The starting design is a helical minibinder of 75 residues, modelled with its first three helices against the helices and a connecting loop of a DUF1232 domain-containing protein from a Marinimicrobia bacterium.

Target sequence: MNIQENIVTLTQEDKVKYQNQIHGFDLSKKTELMKSVPEKLNGLIQKDTLNSIQVQLINDLVQLYKLLEDNPNMDEEIQKKILFALDYFSNVDDEIPDTIPVFGLLDDLAVIKWIVKGLKGTLQKKVLS

Starting design: SEDDREAAIEFFIEMFSELTEFIDDDLLKDEEFNKVFKPLASALVAYIFNGGKVDPEEIEELMEELIELLEEYQQ

Predicted structure:
């Protein structure tokens, strides 16, 4: 499978910035964030216009949320990575209210894909119990 | 049983993930595609996020329809 949808690529400077924000992520936001993300995702699904970038974003966020929900005691740094991704998705509209939604979603996709790629090994180790 | 149901739904989430690589903007404008895709996506969201009951047979039927539509599109 050839994924050509790396429309926006994170710079190394961006990655360092986001890694610092992940490390400092406030875990007390977990409950509120896990409650608010489903409503925003369903809102995307129900829109009259849905594009392939939004579909990929929905897919990645669904996988990250499921991983967090199924593994409430996993390593805190991994939880912070997932919560950062969910929070990033939830907050983009607030920062750029007059911007075309596609551009905001391109940034979200790049960040989310980077986090998913870093967690791929964790998904392979899922244990049935 | 619940363990079998959870395993089936996790399998469908993985299959959904693989199939999204074949969904492009033109397909997302197609009314017949969205009659299958949007209910499927909403059912997966309801399963994962809202704690609602999800009928695996319903997801399976929607997934099979989605696969058929994607196969026709790629011809």
């Amino acid at each position: 499978m050839n994924i050509q949808e790396n429309i926006v690529t994170l710079t190394q400077e961006d990655k360092v910035k986001y890694q610092n924000q992940i490390h400092g992520f406030d875990l007390s936001k977990k409950t509120e964030l896990m409650k608010s993300v489903p409503e925003k995702l369903n809102g995307l699904i129900q829109k009259d216009t849905l594009n392939s970038i939004q579909v990929q974003l929905i897919n990645d966020l669904v996988q990250l949320y499921k991983l967090l929900e199924d593994n409430p005691n996993m390593d805190e740094e991994i939880q912070k990575k997932i919560l950062f991704a969910l929070d990033y998705f939830s907050n983009v509209d607030d920062e750029i209210p007059d911007t075309i939604p596609v551009f905001g979603l391109l940034d979200d996709l790049a960040v989310i894909k980077w986090i998913v790629k870093g967690l791929k090994g964790t998904l392979q180790k899922k244990v049935l119990s | 049983s619940e363990d079998d149901r959870e395993a089936a739904i996790e399998f469908f989430i993985e299959m959904f993930s693989e199939l999204t690589e074949f969904i492009d903007d033109d397909l997302l404008k197609d009314e017949e595609f969205n009659k299958v895709f949007k209910p499927l996506a909403s059912a997966l969201v309801a399963y994962i996020f809202n704690g609602g009951k999800v009928d695996p047979e319903e997801i399976e039927e929607l997934m099979e329809e989605l696969i058929e539509l994607l196969e026709e599109y790629q011809q």

The binder's Leu28 and Phe37 rest on target Leu50 and Val55, while its Asp25 hydrogen-bonds to target Ser52. Its Phe49 lies among target Pro38, Leu41, Val62 and Tyr65. However plausible, all structures and binding effects here are computed, not measured. Each round makes swaps in the best binder so far, the parent sequence.

What's the predicted binding outcome of alanine in place of Phe37? A large reduction. The ring covers target Leu50 and Val55, and the variant has no reliable placement on the target. A methyl group is probably too small for this hydrophobic patch.

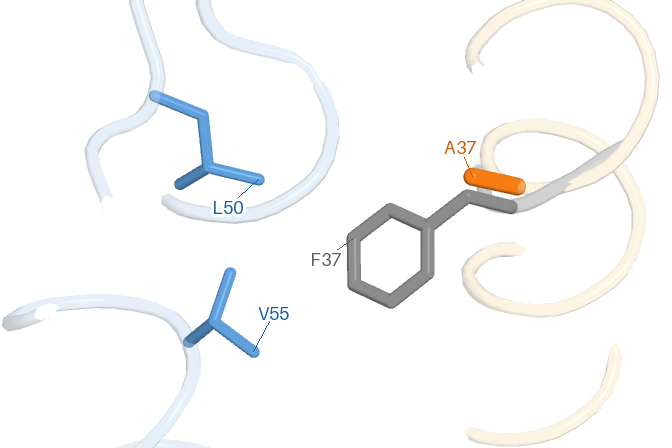
Alanine (orange) in place of Phe37 (gray), overlaid on the parent's pose, with target Leu50 and Val55 in blue. These views use one predicted model apiece and draw its polar contacts as dashes; the text follows the consensus of the predictions, so the two can differ.

Is a variant with phenylalanine in place of both Glu21 and Leu28, and histidine in place of Ile48, expected to bind worse? Yes, worse. Phe21 finds no lasting partner, and Phe28 keeps leucine's contacts except target Ser52. His48 trades packing against target Lys66 for a hydrogen bond to target Glu69. Lost packing may be the cost, though no swap is isolated.

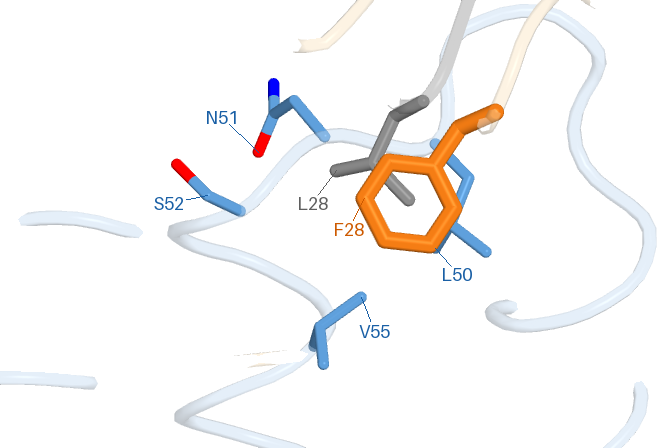
Phenylalanine in place of Leu28, with target Leu50, Asn51, Ser52 and Val55.

How's modelled binding affected by methionine in place of Phe49? Positively. Methionine keeps the contacts with target Pro38, Leu41, Val62 and Tyr65, and its backbone gains a hydrogen bond to that tyrosine. A flexible hydrophobic chain may let the backbone settle better than a rigid ring does. Met49 joins the parent sequence.

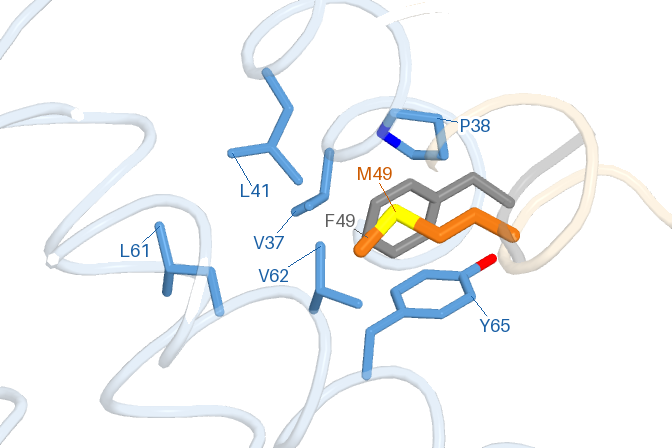
Methionine in place of Phe49, with target Pro38, Leu41, Val62 and Tyr65.

In which direction do valine in place of Ile9 and methionine in place of Phe37 push predicted binding? Sharply downward. Val9 loses isoleucine's contact with target Lys66, while Met37 still meets target Val55. The binder shifts, and its Thr20 and Leu28 leave target Val55 and Leu50 respectively. That loosening may explain the drop, but neither swap can be blamed alone.

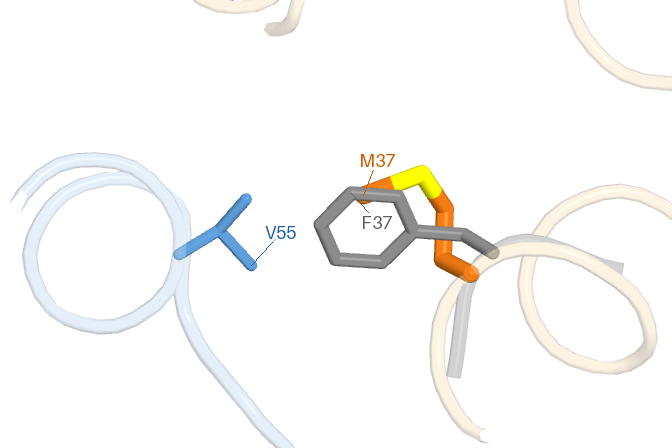
Methionine in place of Phe37 beside target Val55, with the parent overlaid on the new pose.

What's the computed outcome of leucine in place of Phe37 and glutamate in place of Lys38? A large reduction in binding. Leu37 only grazes target Val55. Glu38 gives up lysine's packing against target Ile45 and its hydrogen bond to the backbone of target Lys47, plausibly because a carboxylate cannot donate to a carbonyl. The binder's Ser42 also loses its hydrogen bonds.

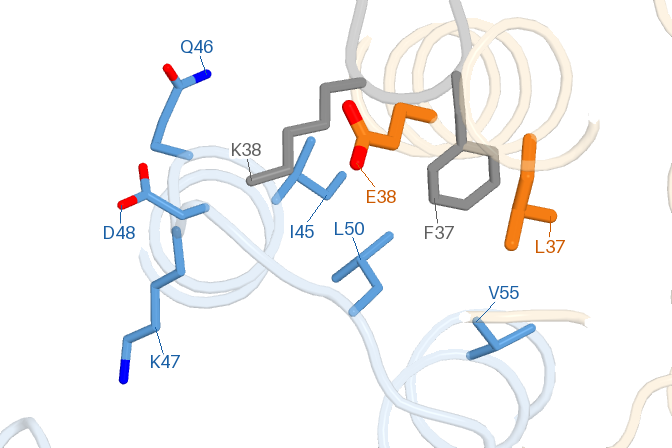
Leucine and glutamate in place of Phe37 and Lys38, with target Ile45, Lys47, Asp48, Leu50 and Val55.

With methionine in place of Phe16, aspartate in place of Ser17 and serine in place of Asp25, is binding predicted to worsen? Yes, greatly. Met16 still meets target Ile58 and Asn59, and Asp17 hydrogen-bonds to the latter. But Ser25 loses aspartate's bonds to target Ser52, and the binder shifts, its Leu28 leaving target Asn51 and Ser52. Losing that loop anchor is a likely, unproven cause.

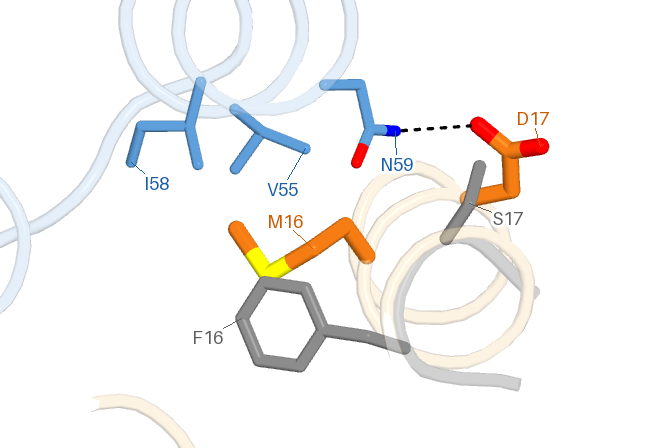
Methionine and aspartate in place of Phe16 and Ser17, with target Val55, Ile58 and Asn59 and the parent overlaid on the new pose.

How's predicted binding affected by leucine in place of Phe16, methionine in place of Ser42 and alanine in place of Ile48? Negatively. Leu16 loses hold of target Ile58 and Asn59, and Ala48 of target Val62. Met42 exchanges hydrogen bonds to target Asn42 and Gln46 for packing against target Ile45 and Gln46. The smaller side chains may leave the interface underfilled.

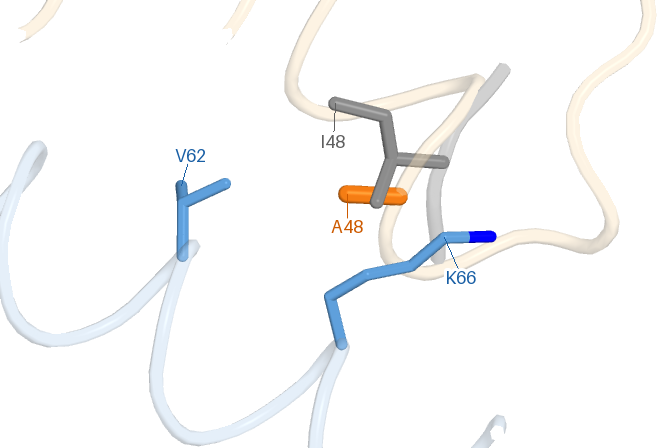
Alanine in place of Ile48, with target Val62 and Lys66.

In which direction does aspartate in place of Glu10 push modelled binding? Nowhere much. Glutamate has no steady partner, whereas aspartate forms a salt bridge with target Lys66 but sits near the negative target Asp70. Attraction and repulsion may cancel, and the binder's Met49 also loses some packing.

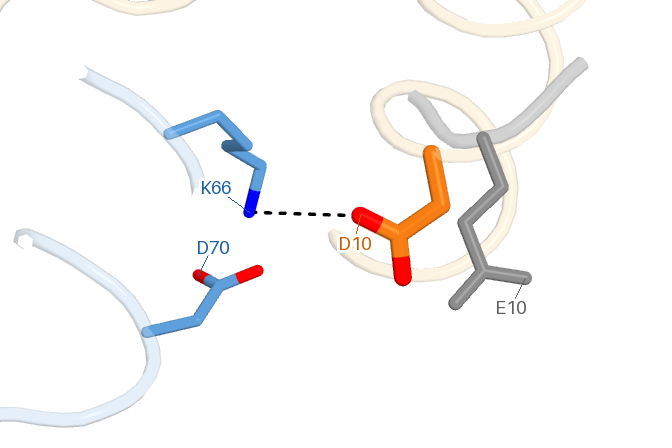
Aspartate in place of Glu10, with target Lys66 and Asp70.

What's the predicted outcome of glycine in place of Ile9 and alanine in place of Lys29? An improvement. Position 29 has no stable target contact either way. Gly9 nearly lets go of target Lys66, which now meets the binder's Glu10 and hydrogen-bonds to its Glu6 backbone. Less bulk may let this helix settle closer, though the round cannot separate the swaps. Both enter the parent sequence.

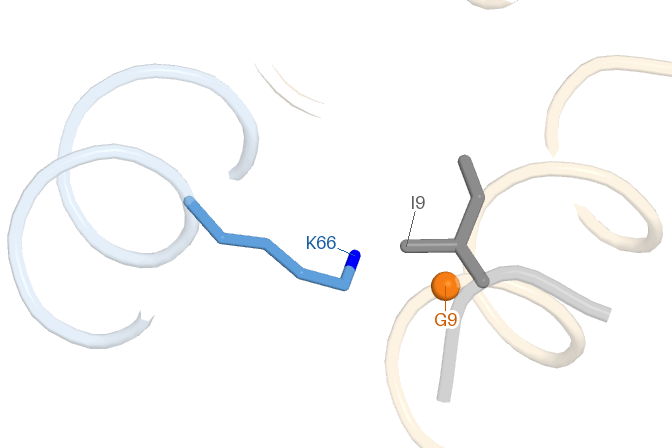
Glycine in place of Ile9, with target Lys66.

Is the variant with alanine in place of Glu14 expected to bind worse? No, about equally. Neither side chain steadily engages the target, and the parent sequence stands.

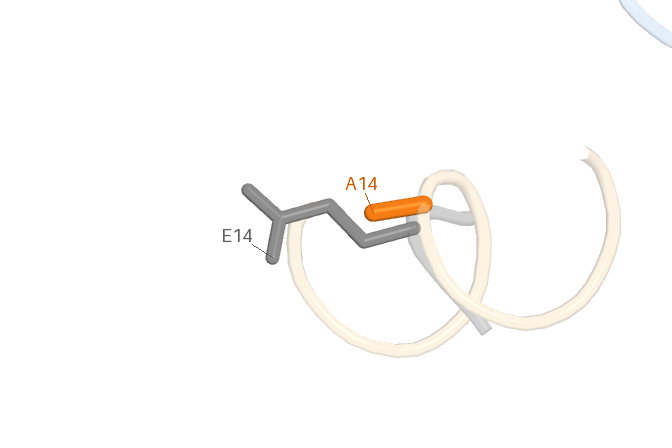
Alanine in place of Glu14, with no target residue near enough to draw.

How's computed binding affected by serine in place of Glu6 and tyrosine in place of Asn50? It isn't, really. Serine removes a negative charge near target Asp70 and hydrogen-bonds to it and to target Lys66. Tyrosine lies against target Pro38, which asparagine only brushes. These favorable-looking contacts don't explain the flat result.

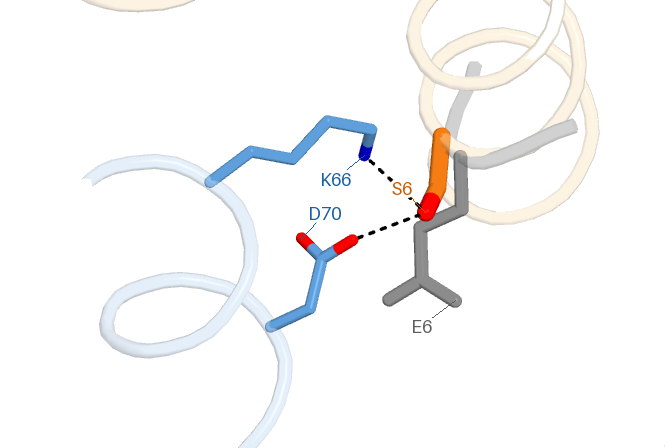
Serine in place of Glu6, with target Lys66 and Asp70.

Which way do tryptophan in place of Phe16 and asparagine in place of Leu28 push predicted binding? Steeply downward, and no dependable pose emerges. Tryptophan may crowd target Ile58 and Asn59, where phenylalanine fits, while polar asparagine may be a poor substitute for leucine against target Leu50 and Val55. Either or both could be responsible.

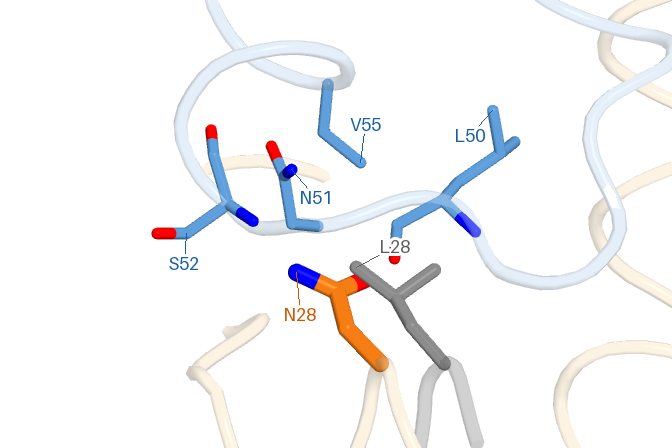
Asparagine in place of Leu28, with target Leu50, Asn51, Ser52 and Val55.

What's the modelled outcome of glutamine in place of Asn34, methionine in place of Phe37 and tyrosine in place of Glu58? An improvement. Unlike the shorter asparagine, Gln34 reaches target Thr49 and hydrogen-bonds to the backbone of target Leu50. Met37 leaves that leucine but keeps target Val55, and position 58 remains unengaged. The binder's Lys38 moves its hydrogen bond from the backbone of target Lys47 to that of Asp48. The new hold on the loop may explain why Met37 fares better in this company. All three swaps join the parent sequence.

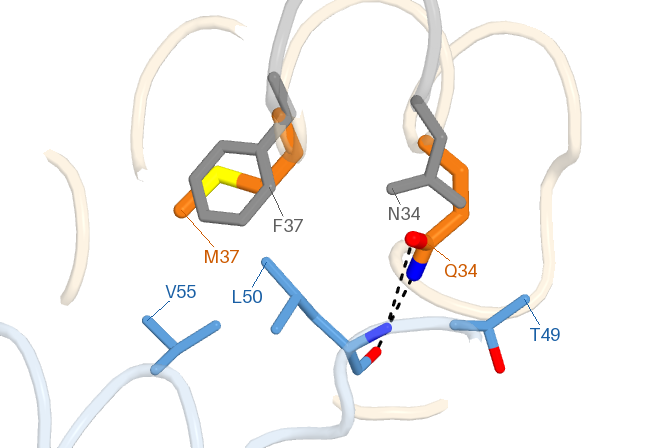
Glutamine and methionine in place of Asn34 and Phe37, with target Thr49, Leu50 and Val55.

Is binding expected to worsen with serine in place of Glu6, aspartate in place of Glu10 and tyrosine in place of Asn50? No, it is about equal. Ser6 hydrogen-bonds to target Lys66 and Asp70, Asp10 turns packing against that lysine into a salt bridge, and Tyr50 engages target Pro38 and the backbone of target Glu39. The binder's Leu28 slips off target Leu50, perhaps offsetting these gains.

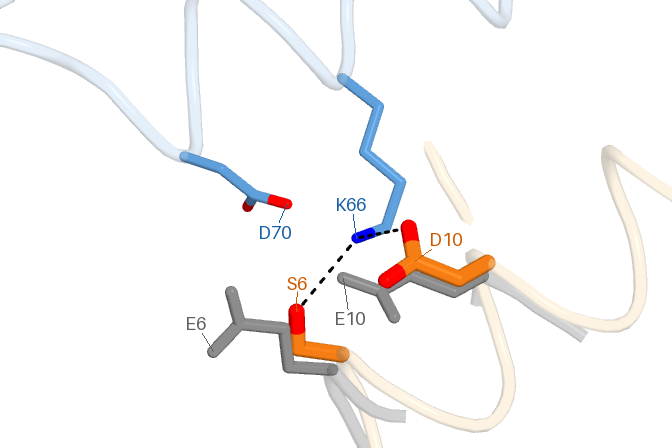
Serine and aspartate in place of Glu6 and Glu10, with target Lys66 and Asp70.

How's predicted binding affected by just aspartate in place of Glu10 and tyrosine in place of Asn50? Hardly at all. The salt bridge to target Lys66 and the packing against target Pro38 appear again, but Asp10 remains near target Asp70, and the binder's Leu28 again loses target Leu50.

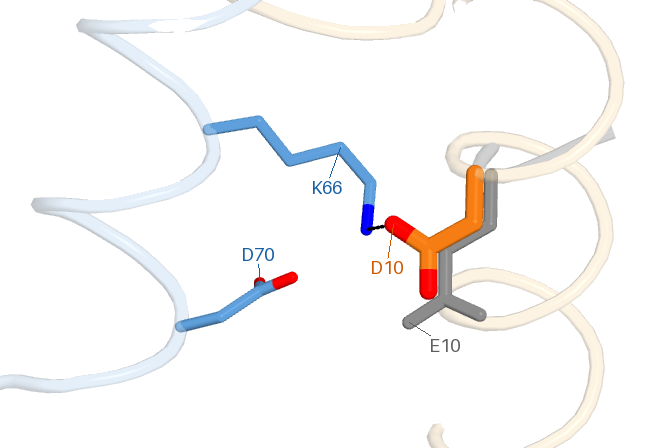
Aspartate in place of Glu10, with target Lys66 and Asp70.

In which direction do serine in place of Glu6 and tyrosine in place of Asn50 push computed binding in this parent sequence? Nowhere; it stays about level. Ser6 again bonds to target Lys66 and Asp70, while Tyr50 meets target Pro38 and hydrogen-bonds to target Asn42. Packing lost by the binder's Glu10 and Leu28 may balance this.

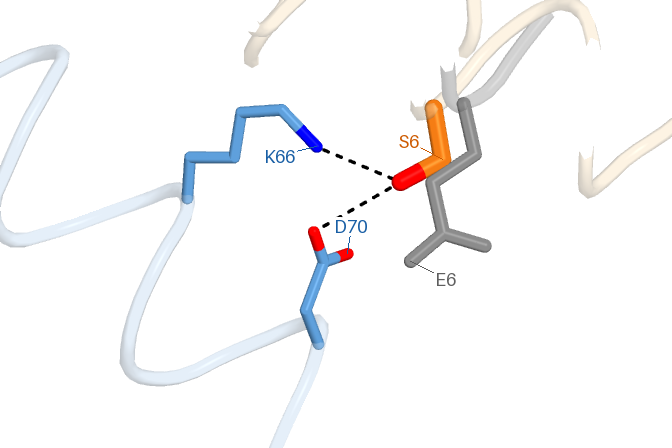
Serine in place of Glu6, with target Lys66 and Asp70.

What's the predicted outcome of alanine in place of Glu14 in this parent sequence? No meaningful shift. Once more, neither residue keeps a contact with the target.

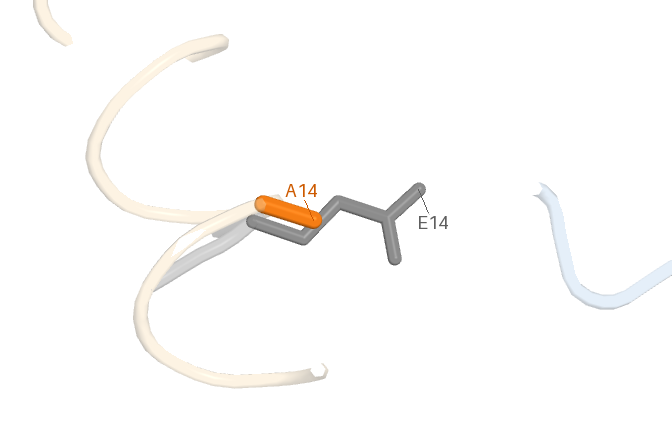
Alanine in place of Glu14, with no target residue within drawing range.

The best design overall carries Gly9, Ala29, Gln34, Met37, Met49 and Tyr58, and is predicted to bind far better than the start.

Final design: SEDDREAAGEFFIEMFSELTEFIDDDLLADEEFQKVMKPLASALVAYIMNGGKVDPEYIEELMEELIELLEEYQQ

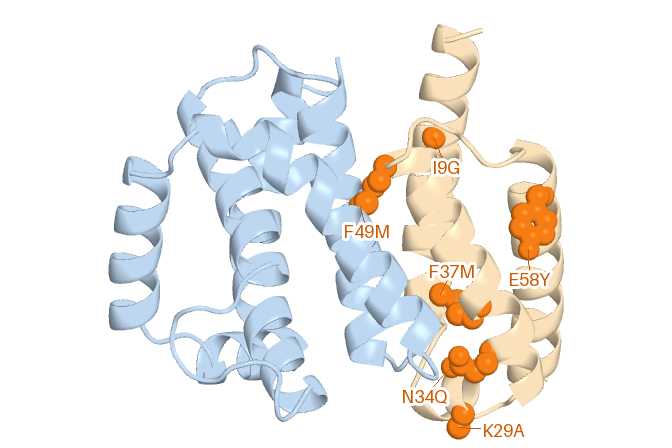
The final complex, with the target pale blue, the binder pale orange and the changed side chains as orange spheres.

The predictions favor a binder that covers this target's hydrophobic surface with well-fitted side chains. Flexible Met49 suits the patch of target Val37, Pro38, Leu41, Val62 and Tyr65, and is the only swap shown to help on its own. The binder's Ile13, Phe16 and Ile48 cover the target helix from Ile58 to Lys66, while its Leu28 and a large hydrophobic residue at 37 cover target Val55. Along the target's loop, the models favor hydrogen bonds to the backbone, supplied by the binder's Asp25, Gln34 and Lys38. They also accept glycine at binder position 9, beside target Lys66.

The predictions disfavor alanine at binder position 37, as well as the tested combinations that replace its Phe16, Asp25, Leu28 or Ile48 or reverse the charge of its Lys38. Extra polar contacts from binder positions 6, 10 and 50 bring no clear predicted gain.